# Side-chain replacements in an antibody Fv directed at ribosomal protein bL25

The surface covered by the binder spanned several strands, a helix and an adjoining loop of large ribosomal subunit protein bL25 (rplY) from Marinomonas sp. All structures and outcomes described here were computed, and none was measured.

Target sequence: MSLSINAVARTQEGKGASRRLRNEGLVPAVIYGGETAPVSISFKDNELLKAVGTPGFLTGLVEVTVEGKTEQVLVKALQRHPSTGAVMHMDLQRAQADKAITTRVPLSFINAAQSEGVSKQGGRLTVESKLAEVRCLPANLPEVLTVDVIKGQLDQIFHLSDVILPEGVELVSLLKGEDHDQPIARIGKSKR

Starting Fv: VH: QVQLVQSGAEVKKPGASVKLSCKASGYTFTKYIINWVRQAPGKGLEWIARINPNSGKTQYNEKFKGRATLTADKSTSTAYMQLSSLRSEDTAVYFCARDTFTNDSGHPEYFDYWGQGTTVTVSS VL: DIVMTQSPSSLSASVGDRVTITCKASQDITNYVAWYQQKPGKAPKALIYAASSLQSGVPDRFTGSGSGTDFTLTISSLQPEDFADYFCQQSYRHPHTFGGGTKVEIK

The predicted pose of the binder on its target:
């Protein structure tokens, strides 16, 4: 399922213009990357708030429509107000269908309760990484990556190489060699 | 204080081999990867290979595979690079550099400390 | 291999000038870029890592920016000790590759 949101092109830039936009209920953003020049846009605050709350908006491909033209983008940066949490600014990177993208995807650890480490050996799964950086074509971008810990034993450490990868998806860290197969979870002694 | 001290300049004839050393101090030698990089006169930097001093595992730039050999001696905190079948094109300054990557963290990989360099000259 | 195209290859500037050096990657490497300074006859010294993070002990007149394919190193007010060669490096995948370098000369 693709997520979508409408935006309005803007010509006013800078801190003063951005503050005025936010006072009018608009959130400034920039679309950059690809072969075209960066485009300054704005979102309606209420529409953006709803979109940001939708699963997959911050981690997946989003269709942004500006003046009838639709682009696929990834959210690359998001600035929030420190006290209210309101989105102040967004950076969006263009995704092209024939060019690989790099982004972070959530990890899902399954079957911990059924493992011997947890069920019989008094262990508890501790998740050390909730996201993994992937490289793939936009069409192959998964919503989530699964790590099956059913065979986990007490004191076992799970690594990036334990992630189940769909076809066409690579882990960026593993492109650098075996030493970058970093820990992502462990079954350790239960704390009392 | 982290320091990497390299062996002295070498002059070699084509076809010979050279073995360079890089002695580390001021940190736990086995926690950090050592990279080797060269710079030919008037040229840019070229990554050769790296070694994990704890495990002994190595990774080589394909251009140097079969000619470069990395080793490490934990007891002396010294990394070594041997380059065989030398040619005039191998004339360069050779650096060792410490990688910021450790097994316990997702630190961005870059070279935070470099040796002073060893000049290798290959001439007939 | 990922090609790092660095520009300009050289520049001349006066003390106090703002200097900008660019580096373009042949593919998206997110923020896996470092910048190094190298003075004649010396080893490189790290300035910036992760595209924009300042290495400890480096003056804050050095700033890095960029993500994806386009990266910049900026010296906000050039000092006499800043003329040197500058290199970008990608650490996205092996082999690590470096930009061709930028020589910064004082007029």
């Amino acid at each position: 399922m693709s997520l979508s949101i409408n935006a309005v092109a803007r010509t006013q830039e800078g801190k003063g213009a951005s503050r005025r936009l936010r006072n009018e209920g608009l959130v400034p953003a920039v679309i950059y990357g690809g072969e075209t020049a960066p485009v300054s846009i704005s979102f309606k605050d209420n529409e953006l708030l709803k979109a940001v709350g939708t699963p997959g908006f911050l981690t997946g491909l989003v269709e942004v429509t500006v003046e009838g033209k639709t682009e696929q983008v990834l959210v690359k940066a998001l600035q929030r107000h420190p006290s209210t949490g309101a989105v102040m600014h967004m950076d969006l990177q263009r995704a092209q269908a024939d060019k690989a993208i790099t982004t972070r995807v959530p990890l899902s650890f399954i079957n911990a309760a059924q493992s011997e480490g947890v069920s019989k050996q008094g262990g508890r799964l501790t998740v050390e990484s909730k996201l993994a950086e992937v490289r793939c074509l936009p069409a192959n971008l998964p919503e989530v990556l699964t790590v099956d810990v059913i065979k986990g034993q007490l004191d076992q450490i799970f690594h990036l190489s334990d992630v189940i990868l769909p076809e066409g998806v690579e882990l960026v860290s593993l492109l650098k060699g075996e030493d970058h197969d970093q820990p992502i979870a462990r079954i350790g002694k239960s704390k009392r | 204080q982290v320091q990497l001290v390299q062996s002295g300049a070498e002059v070699k004839k084509p076809g010979a081999s050279v073995k360079l050393s890089c002695k580390a101090s001021g940190y736990t030698f086995t926690k950090y990867i050592i990279n080797w990089v060269r710079q030919a006169p008037g040229k840019g930097l070229e990554w050769i290979a790296r070694i994990n001093p704890n495990s002994g595992k190595t990774q080589y730039n394909e251009k140097f595979k079969g000619r470069a050999t990395l080793t490490a001696d934990k007891s002396t905190s010294t990394a070594y690079m041997q380059l065989s079948s030398l040619r005039s094109e191998d004339t360069a300054v050779y650096f060792c550099a410490r990688d910021t990557f450790t097994n316990d963290s997702g630190h961005p990989e870059y070279f935070d400390y470099w040796g002073q360099g060893t000049t290798v000259t290959v001439s007939s | 291999d990922i090609v790092m195209t660095q520009s300009p290859s050289s520049l001349s500037a006066s003390v106090g000038d703002r200097v900008t050096i660019t580096c373009k990657a042949s593919q998206d490497i997110t923020n896996y870029v470092a910048w190094y300074q190298q003075k004649p006859g010396k080893a490189p010294k790290a300035l910036i890592y992760a595209a924009s993070s300042l290495q400890s002990g480096v003056p804050d007149r050095f700033t890095g920016s960029g993500s994806g394919t386009d990266f910049t190193l900026t010296i906000s007010s050039l000092q006499p000790e800043d003329f040197a060669d500058y290199f970008c490096q990608q650490s996205y995948r092996h082999p690590h590759t470096f930009g061709g370098g930028t020589k910064v000369e004082i007029k």

Residues were numbered sequentially along each chain, without an antibody numbering scheme. Each mutant was made from and compared with the reference, meaning the best design up to that point.

## Mutant 1

Three replacements were combined: heavy-chain Phe101 to Asn, light-chain Thr30 to Gly and light-chain Tyr92 to Ile, in CDR-H3, CDR-L1 and CDR-L3, respectively. The original residues had no assignable contacts, because the starting Fv could not be placed reliably on the target. The replacements rendered the binder less sticky in the prediction. Its placement remained uncertain, leaving no structural explanation, and the starting Fv stayed the reference.

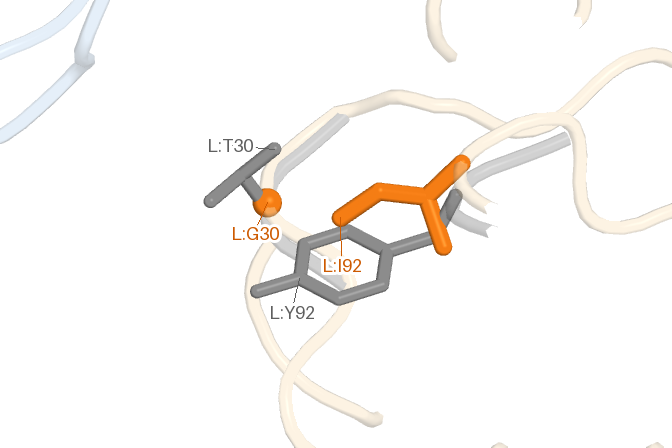
Light-chain Tyr92 to Ile and Thr30 to Gly are overlaid with old side chains in gray and new in orange, with no target residue (blue elsewhere) near enough to draw. In every panel, a dashed line is a polar contact in that particular model; the discussion ignores those that don't recur across predictions.

## Mutant 2

The heavy-chain replacements were Asn52 to Trp in CDR-H2, and Asn103 to His and Glu109 to Asp in CDR-H3, all at positions with undefined contacts. Relative to the reference, predicted affinity was lowered. No dependable binding mode emerged to show why, and the set was discarded.

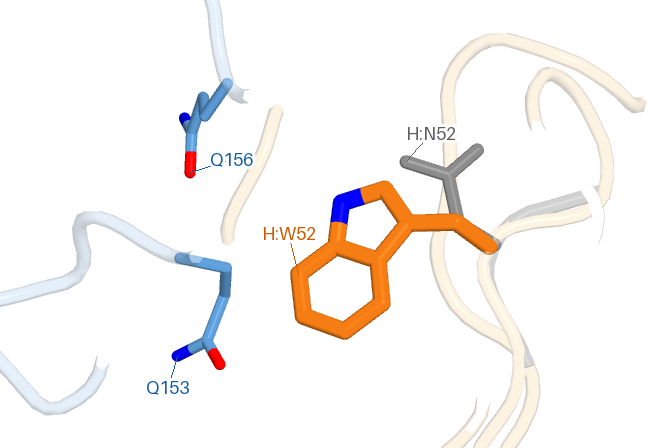
Heavy-chain Asn52 to Trp is overlaid on the mutant's pose beside target Gln153 and Gln156.

## Mutant 3

Light-chain Thr30 to Gln lengthened a polar CDR-L1 side chain that had no assigned partner. Predicted binding suffered. The complex was again too uncertain to interpret, and the threonine was retained.

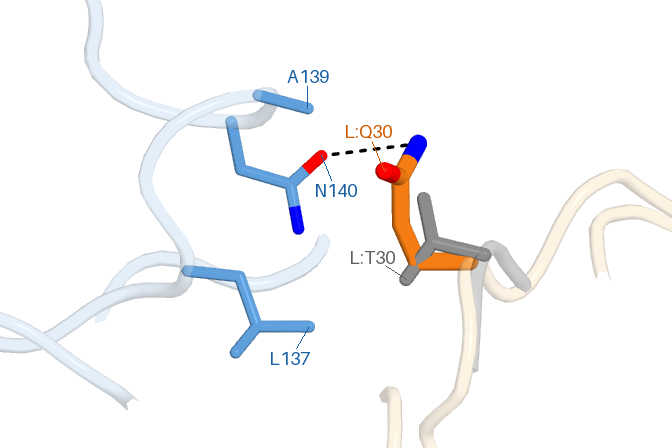
Light-chain Thr30 to Gln is overlaid on the mutant's pose beside target Leu137, Ala139 and Asn140.

## Mutant 4

Heavy-chain Phe101 to Tyr was combined with light-chain Thr30 to Ser and, in CDR-L3, light-chain His94 to Thr. None of the old residues had defined contacts. Together, the replacements made the modelled binder stickier toward the target.

An interface could now be described. Heavy-chain Tyr101 hydrogen-bonded to the backbone of target Asp179 and rested against target His180 and Gln182. Light-chain Ser30 lay against target Thr102 and hydrogen-bonded to target Glu133. Light-chain Thr94 contacted target Lys176 and shared a backbone-to-backbone hydrogen bond with target Leu175. The tyrosine hydroxyl, which phenylalanine lacks, plausibly helped anchor the target loop, but no replacement was isolated. All three entered the reference.

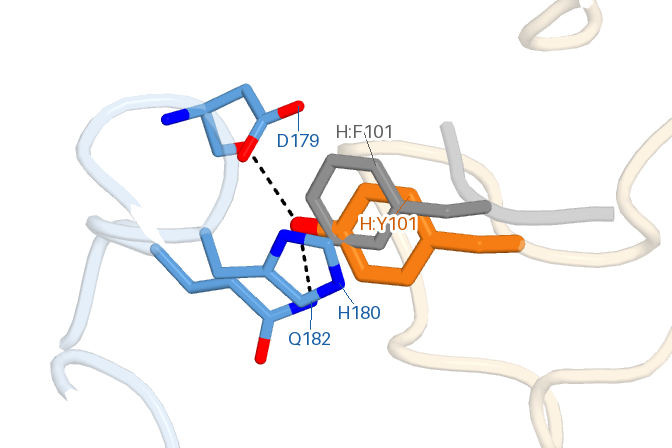
Heavy-chain Phe101 to Tyr is shown with target Asp179, His180 and Gln182.

## Mutant 5

Heavy-chain Tyr101 to Phe and light-chain Thr94 to His restored the starting residues at positions contacting the target's Asp179 loop and Lys176 helix. They were joined by light-chain Asp28 to Ser in CDR-L1, where the aspartate had hydrogen-bonded to target Gln93. Computed affinity fell far below that of the reference. The binder no longer had a reliable placement, possibly because several anchoring contacts were disturbed at once. Nothing was carried forward.

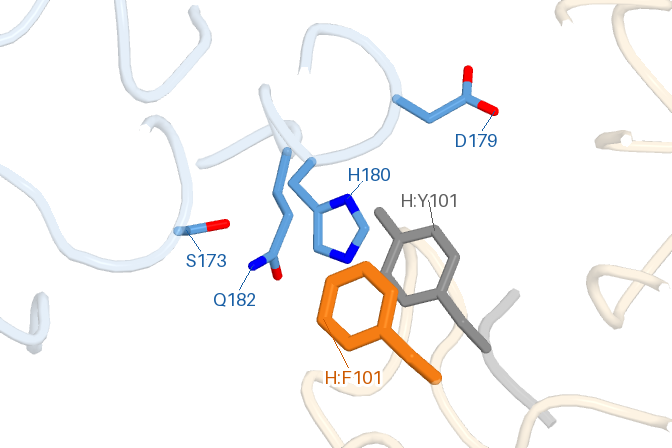
Heavy-chain Tyr101 to Phe is shown with target Ser173, Asp179, His180 and Gln182.

## Mutant 6

Heavy-chain Tyr101 to Phe and light-chain Thr94 to His were next paired with light-chain Tyr92 to Trp. That light-chain tyrosine had hydrogen-bonded to target Thr102 and nestled among target Thr102, Arg135, Val172 and Leu175. Predicted binding suffered greatly, and the reference was kept. No credible pose remained. The larger indole might have fitted poorly, but its effect could not be separated from the two reversions.

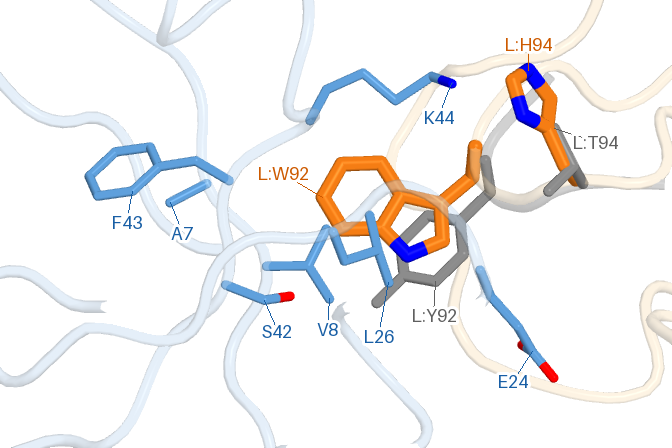
Light-chain Tyr92 to Trp and Thr94 to His are overlaid on the mutant's pose near target residues including Glu24, Leu26, Phe43 and Lys44.

## Mutant 7

Light-chain Asp28 to Asn removed the charge from the partner of target Gln93, again alongside heavy-chain Tyr101 to Phe and light-chain Thr94 to His. This set rendered the binder far less sticky in the prediction and was rejected. Its contacts could not be assigned. Because mutants 5 to 7 fared alike with different third replacements, their shared reversions were the simplest explanation, although which mattered more was unresolved.

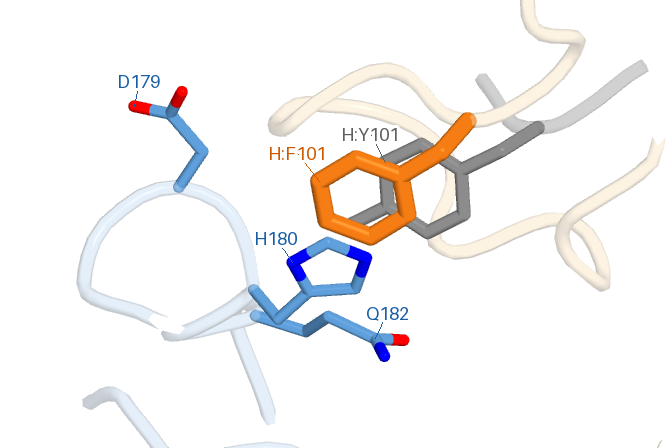
Heavy-chain Tyr101 to Phe appears beside target Asp179, His180 and Gln182.

## Mutant 8

Light-chain Thr94 to Tyr was made alone. The threonine had contacted target Lys176 and formed a main-chain hydrogen bond with target Leu175. Predicted affinity was raised greatly, and this mutant became the reference.

The tyrosine lay against target Lys176 without the main-chain bond. In CDR-H2, heavy-chain Asn52 gained packing and a hydrogen bond with target Asp179, and heavy-chain Lys57 formed a salt bridge with target Glu178. Meanwhile, heavy-chain Arg50 and light-chain Tyr32 lost contacts with target Lys176, and light-chain Arg93 lost a salt bridge with target Glu170. An aromatic ring offers a broad face to the aliphatic stem of lysine, so the gain may have reflected both local packing and a resettling of the Fv against the acidic loop.

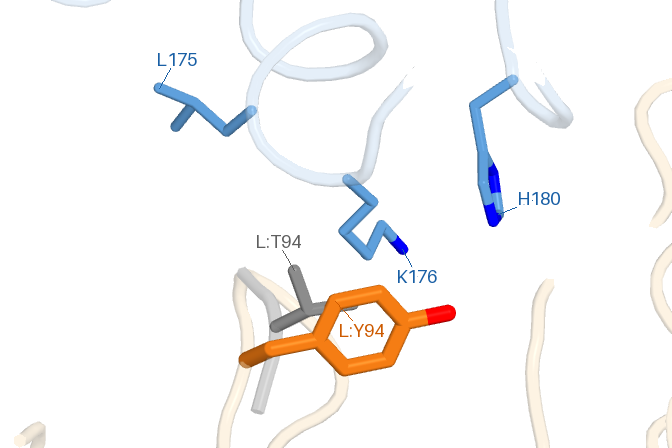
Light-chain Thr94 to Tyr is shown with target Leu175, Lys176 and His180.

## Mutant 9

Light-chain Gln27 to Glu and Ser30 to Lys were introduced in CDR-L1. The glutamine had only grazed target Arg135, whereas the serine had contacted target Thr102 and hydrogen-bonded to target Glu133. Modelled binding suffered severely, and neither replacement was kept. The binder's position became uncertain. Lysine may have been too long for the serine's site despite the nearby acid, consistent with the decline for glutamine in mutant 3, although the new glutamate could also have contributed.

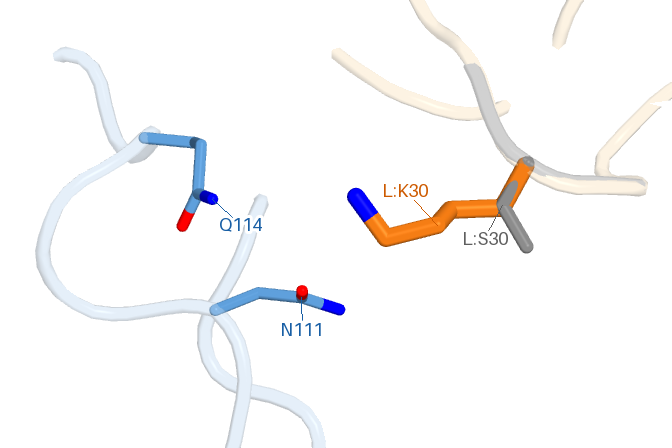
Light-chain Ser30 to Lys is overlaid on the mutant's pose beside target Asn111 and Gln114.

## Mutant 10

Light-chain Tyr32 to Leu altered a CDR-L1 residue that had hydrogen-bonded to target Glu133 and pressed against both it and target Val172. The replacement left the binder less sticky in the prediction, so tyrosine was retained. Leucine made only marginal contact with those residues, and a new hydrogen bond from light-chain Lys24 to the backbone of target Gly34 apparently did not compensate. This partly polar, partly hydrophobic patch probably suited a ring bearing a hydroxyl.

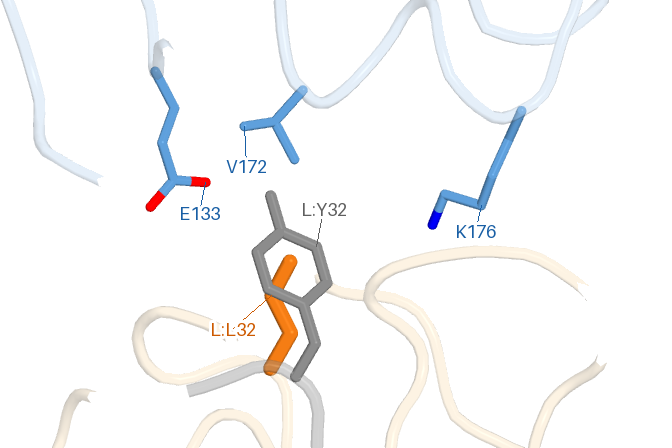
Light-chain Tyr32 to Leu is shown with target Glu133, Val172 and Lys176.

## Mutant 11

Heavy-chain Lys57 to Asn was combined with light-chain His96 to Phe in CDR-L3. The lysine had formed a salt bridge with target Glu178, and the histidine had brushed target Lys176. Predicted affinity was neither appreciably raised nor lowered, and the reference stood.

The asparagine hydrogen-bonded to target Glu178 and Asp179, and the phenylalanine packed against target Lys176. Heavy-chain Ser55 and the backbone of heavy-chain Gly106 gained hydrogen bonds to target Asp179 and Gln182, respectively. These additions may simply have offset the lost salt bridge.

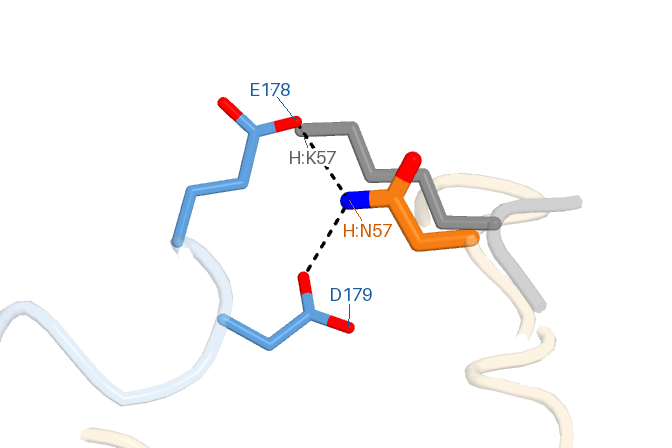
Heavy-chain Lys57 to Asn is shown with target Glu178 and Asp179.

## Mutant 12

Light-chain Arg93 to Gln and His96 to Tyr were made in CDR-L3. The arginine had rested on target Leu175, close to the like charge of target Arg135, and the histidine had scarcely reached target Lys176. Predicted binding improved slightly, and both replacements entered the reference.

The glutamine hydrogen-bonded to target Arg135, the tyrosine lay against target Lys176, and heavy-chain Arg50 regained its hydrogen bond to that lysine's backbone. Relief of charge repulsion and fuller packing were both plausible causes, but were not tested separately.

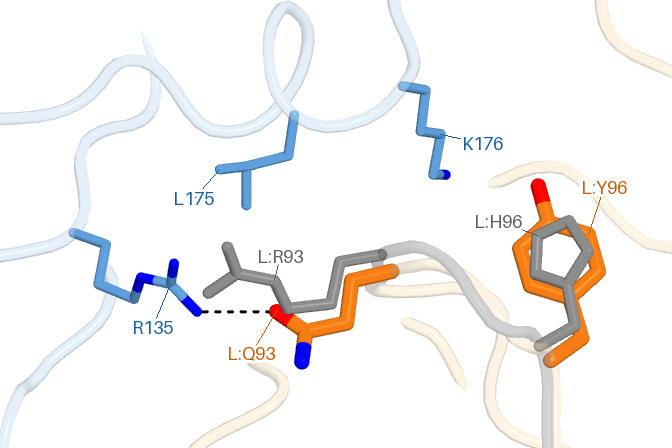
Light-chain Arg93 to Gln and His96 to Tyr are shown with target Arg135, Leu175 and Lys176.

## Mutant 13

Light-chain Tyr92 to Gln and Tyr94 to Leu exchanged two CDR-L3 aromatics. The first had hydrogen-bonded to target Thr102 and packed against target Thr102, Arg135 and Val172, while the second had contacted target Lys176. The pair rendered the modelled binder far less sticky and was discarded. No trustworthy pose was obtained. Loss of ring packing was a likely cause, although neither position could be singled out.

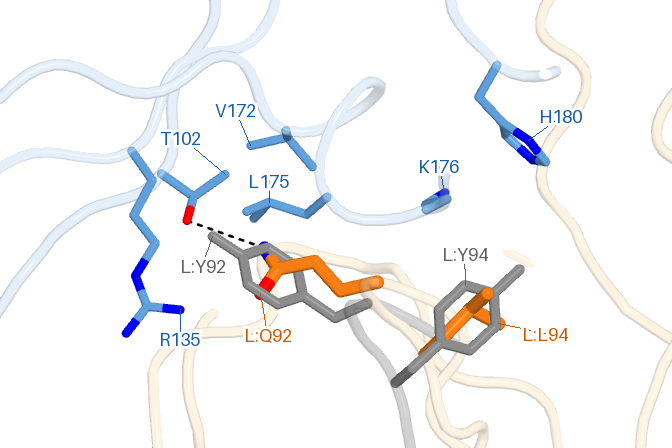
Light-chain Tyr92 to Gln and Tyr94 to Leu are shown with target Thr102, Arg135, Val172, Leu175, Lys176 and His180.

## Mutant 14

Heavy-chain Asn103 to Arg was combined with light-chain Asp28 to Leu. The asparagine had lightly touched target Asp179, Gln182 and Pro183. The aspartate had lain against target Ile101 and Thr102, hydrogen-bonding to the latter's backbone and to target Gln93. Computed affinity was lowered sharply, and the reference was retained.

The arginine hydrogen-bonded to target His159 and the backbone of target Asp181, and contacted target Pro183. The leucine only packed against target Lys99. Light-chain Ser30 lost its bond to target Glu133, while light-chain Tyr92 gained one to target Arg135 but left target Val172. Disruption of the polar CDR-L1 network may have outweighed the arginine's new contacts, though neither replacement was isolated.

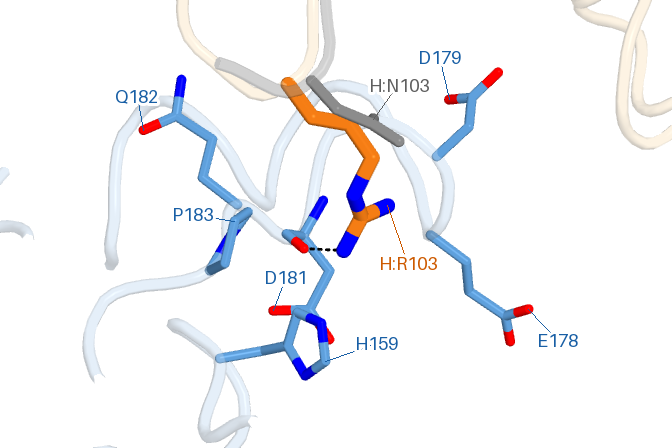
Heavy-chain Asn103 to Arg is shown with target His159, Glu178, Asp179, Asp181, Gln182 and Pro183.

## Final design

Mutant 12 was the best design overall and ranked far above the starting Fv, with an interface predicted at moderate confidence. It carried heavy-chain Phe101 to Tyr and light-chain Thr30 to Ser, Arg93 to Gln, His94 to Tyr and His96 to Tyr.

Final Fv: VH: QVQLVQSGAEVKKPGASVKLSCKASGYTFTKYIINWVRQAPGKGLEWIARINPNSGKTQYNEKFKGRATLTADKSTSTAYMQLSSLRSEDTAVYFCARDTYTNDSGHPEYFDYWGQGTTVTVSS VL: DIVMTQSPSSLSASVGDRVTITCKASQDISNYVAWYQQKPGKAPKALIYAASSLQSGVPDRFTGSGSGTDFTLTISSLQPEDFADYFCQQSYQYPYTFGGGTKVEIK

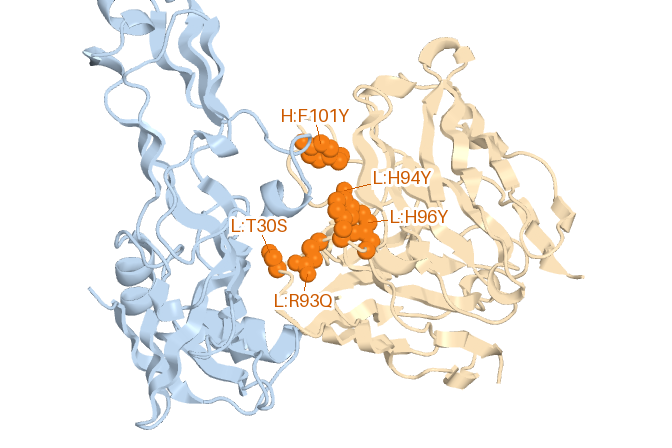
The final complex is shown with the target in pale blue, the binder in pale orange and side chains differing from the start as orange spheres.

## What the predictions favored

Around target Lys176, the predictions favored aromatic packing, most clearly from light-chain Tyr94 and more tentatively from light-chain Tyr96, with heavy-chain Glu109 supplying a countercharge. The target loop from Glu178 to Gln182 was met by hydrogen-bond donors and positive charges: heavy-chain Tyr101, Asn52, Arg50 and Lys57, the last apparently replaceable by asparagine in one combination.

Along the target strands bearing Gln93, Thr102, Glu133 and Arg135, the favored light-chain residues were short and polar at Asp28 and Ser30, hydroxyl-bearing aromatics at Tyr32 and Tyr92, and, on weaker evidence, neutral at Gln93.

The predictions argued against long side chains at light-chain position 30, nonaromatic replacements for light-chain Tyr32 or the Tyr92 and Tyr94 pair, and the combination of heavy-chain Phe101 with light-chain His94. A hydrophobic residue at light-chain position 28 was also suspect, although it was tested only alongside another replacement.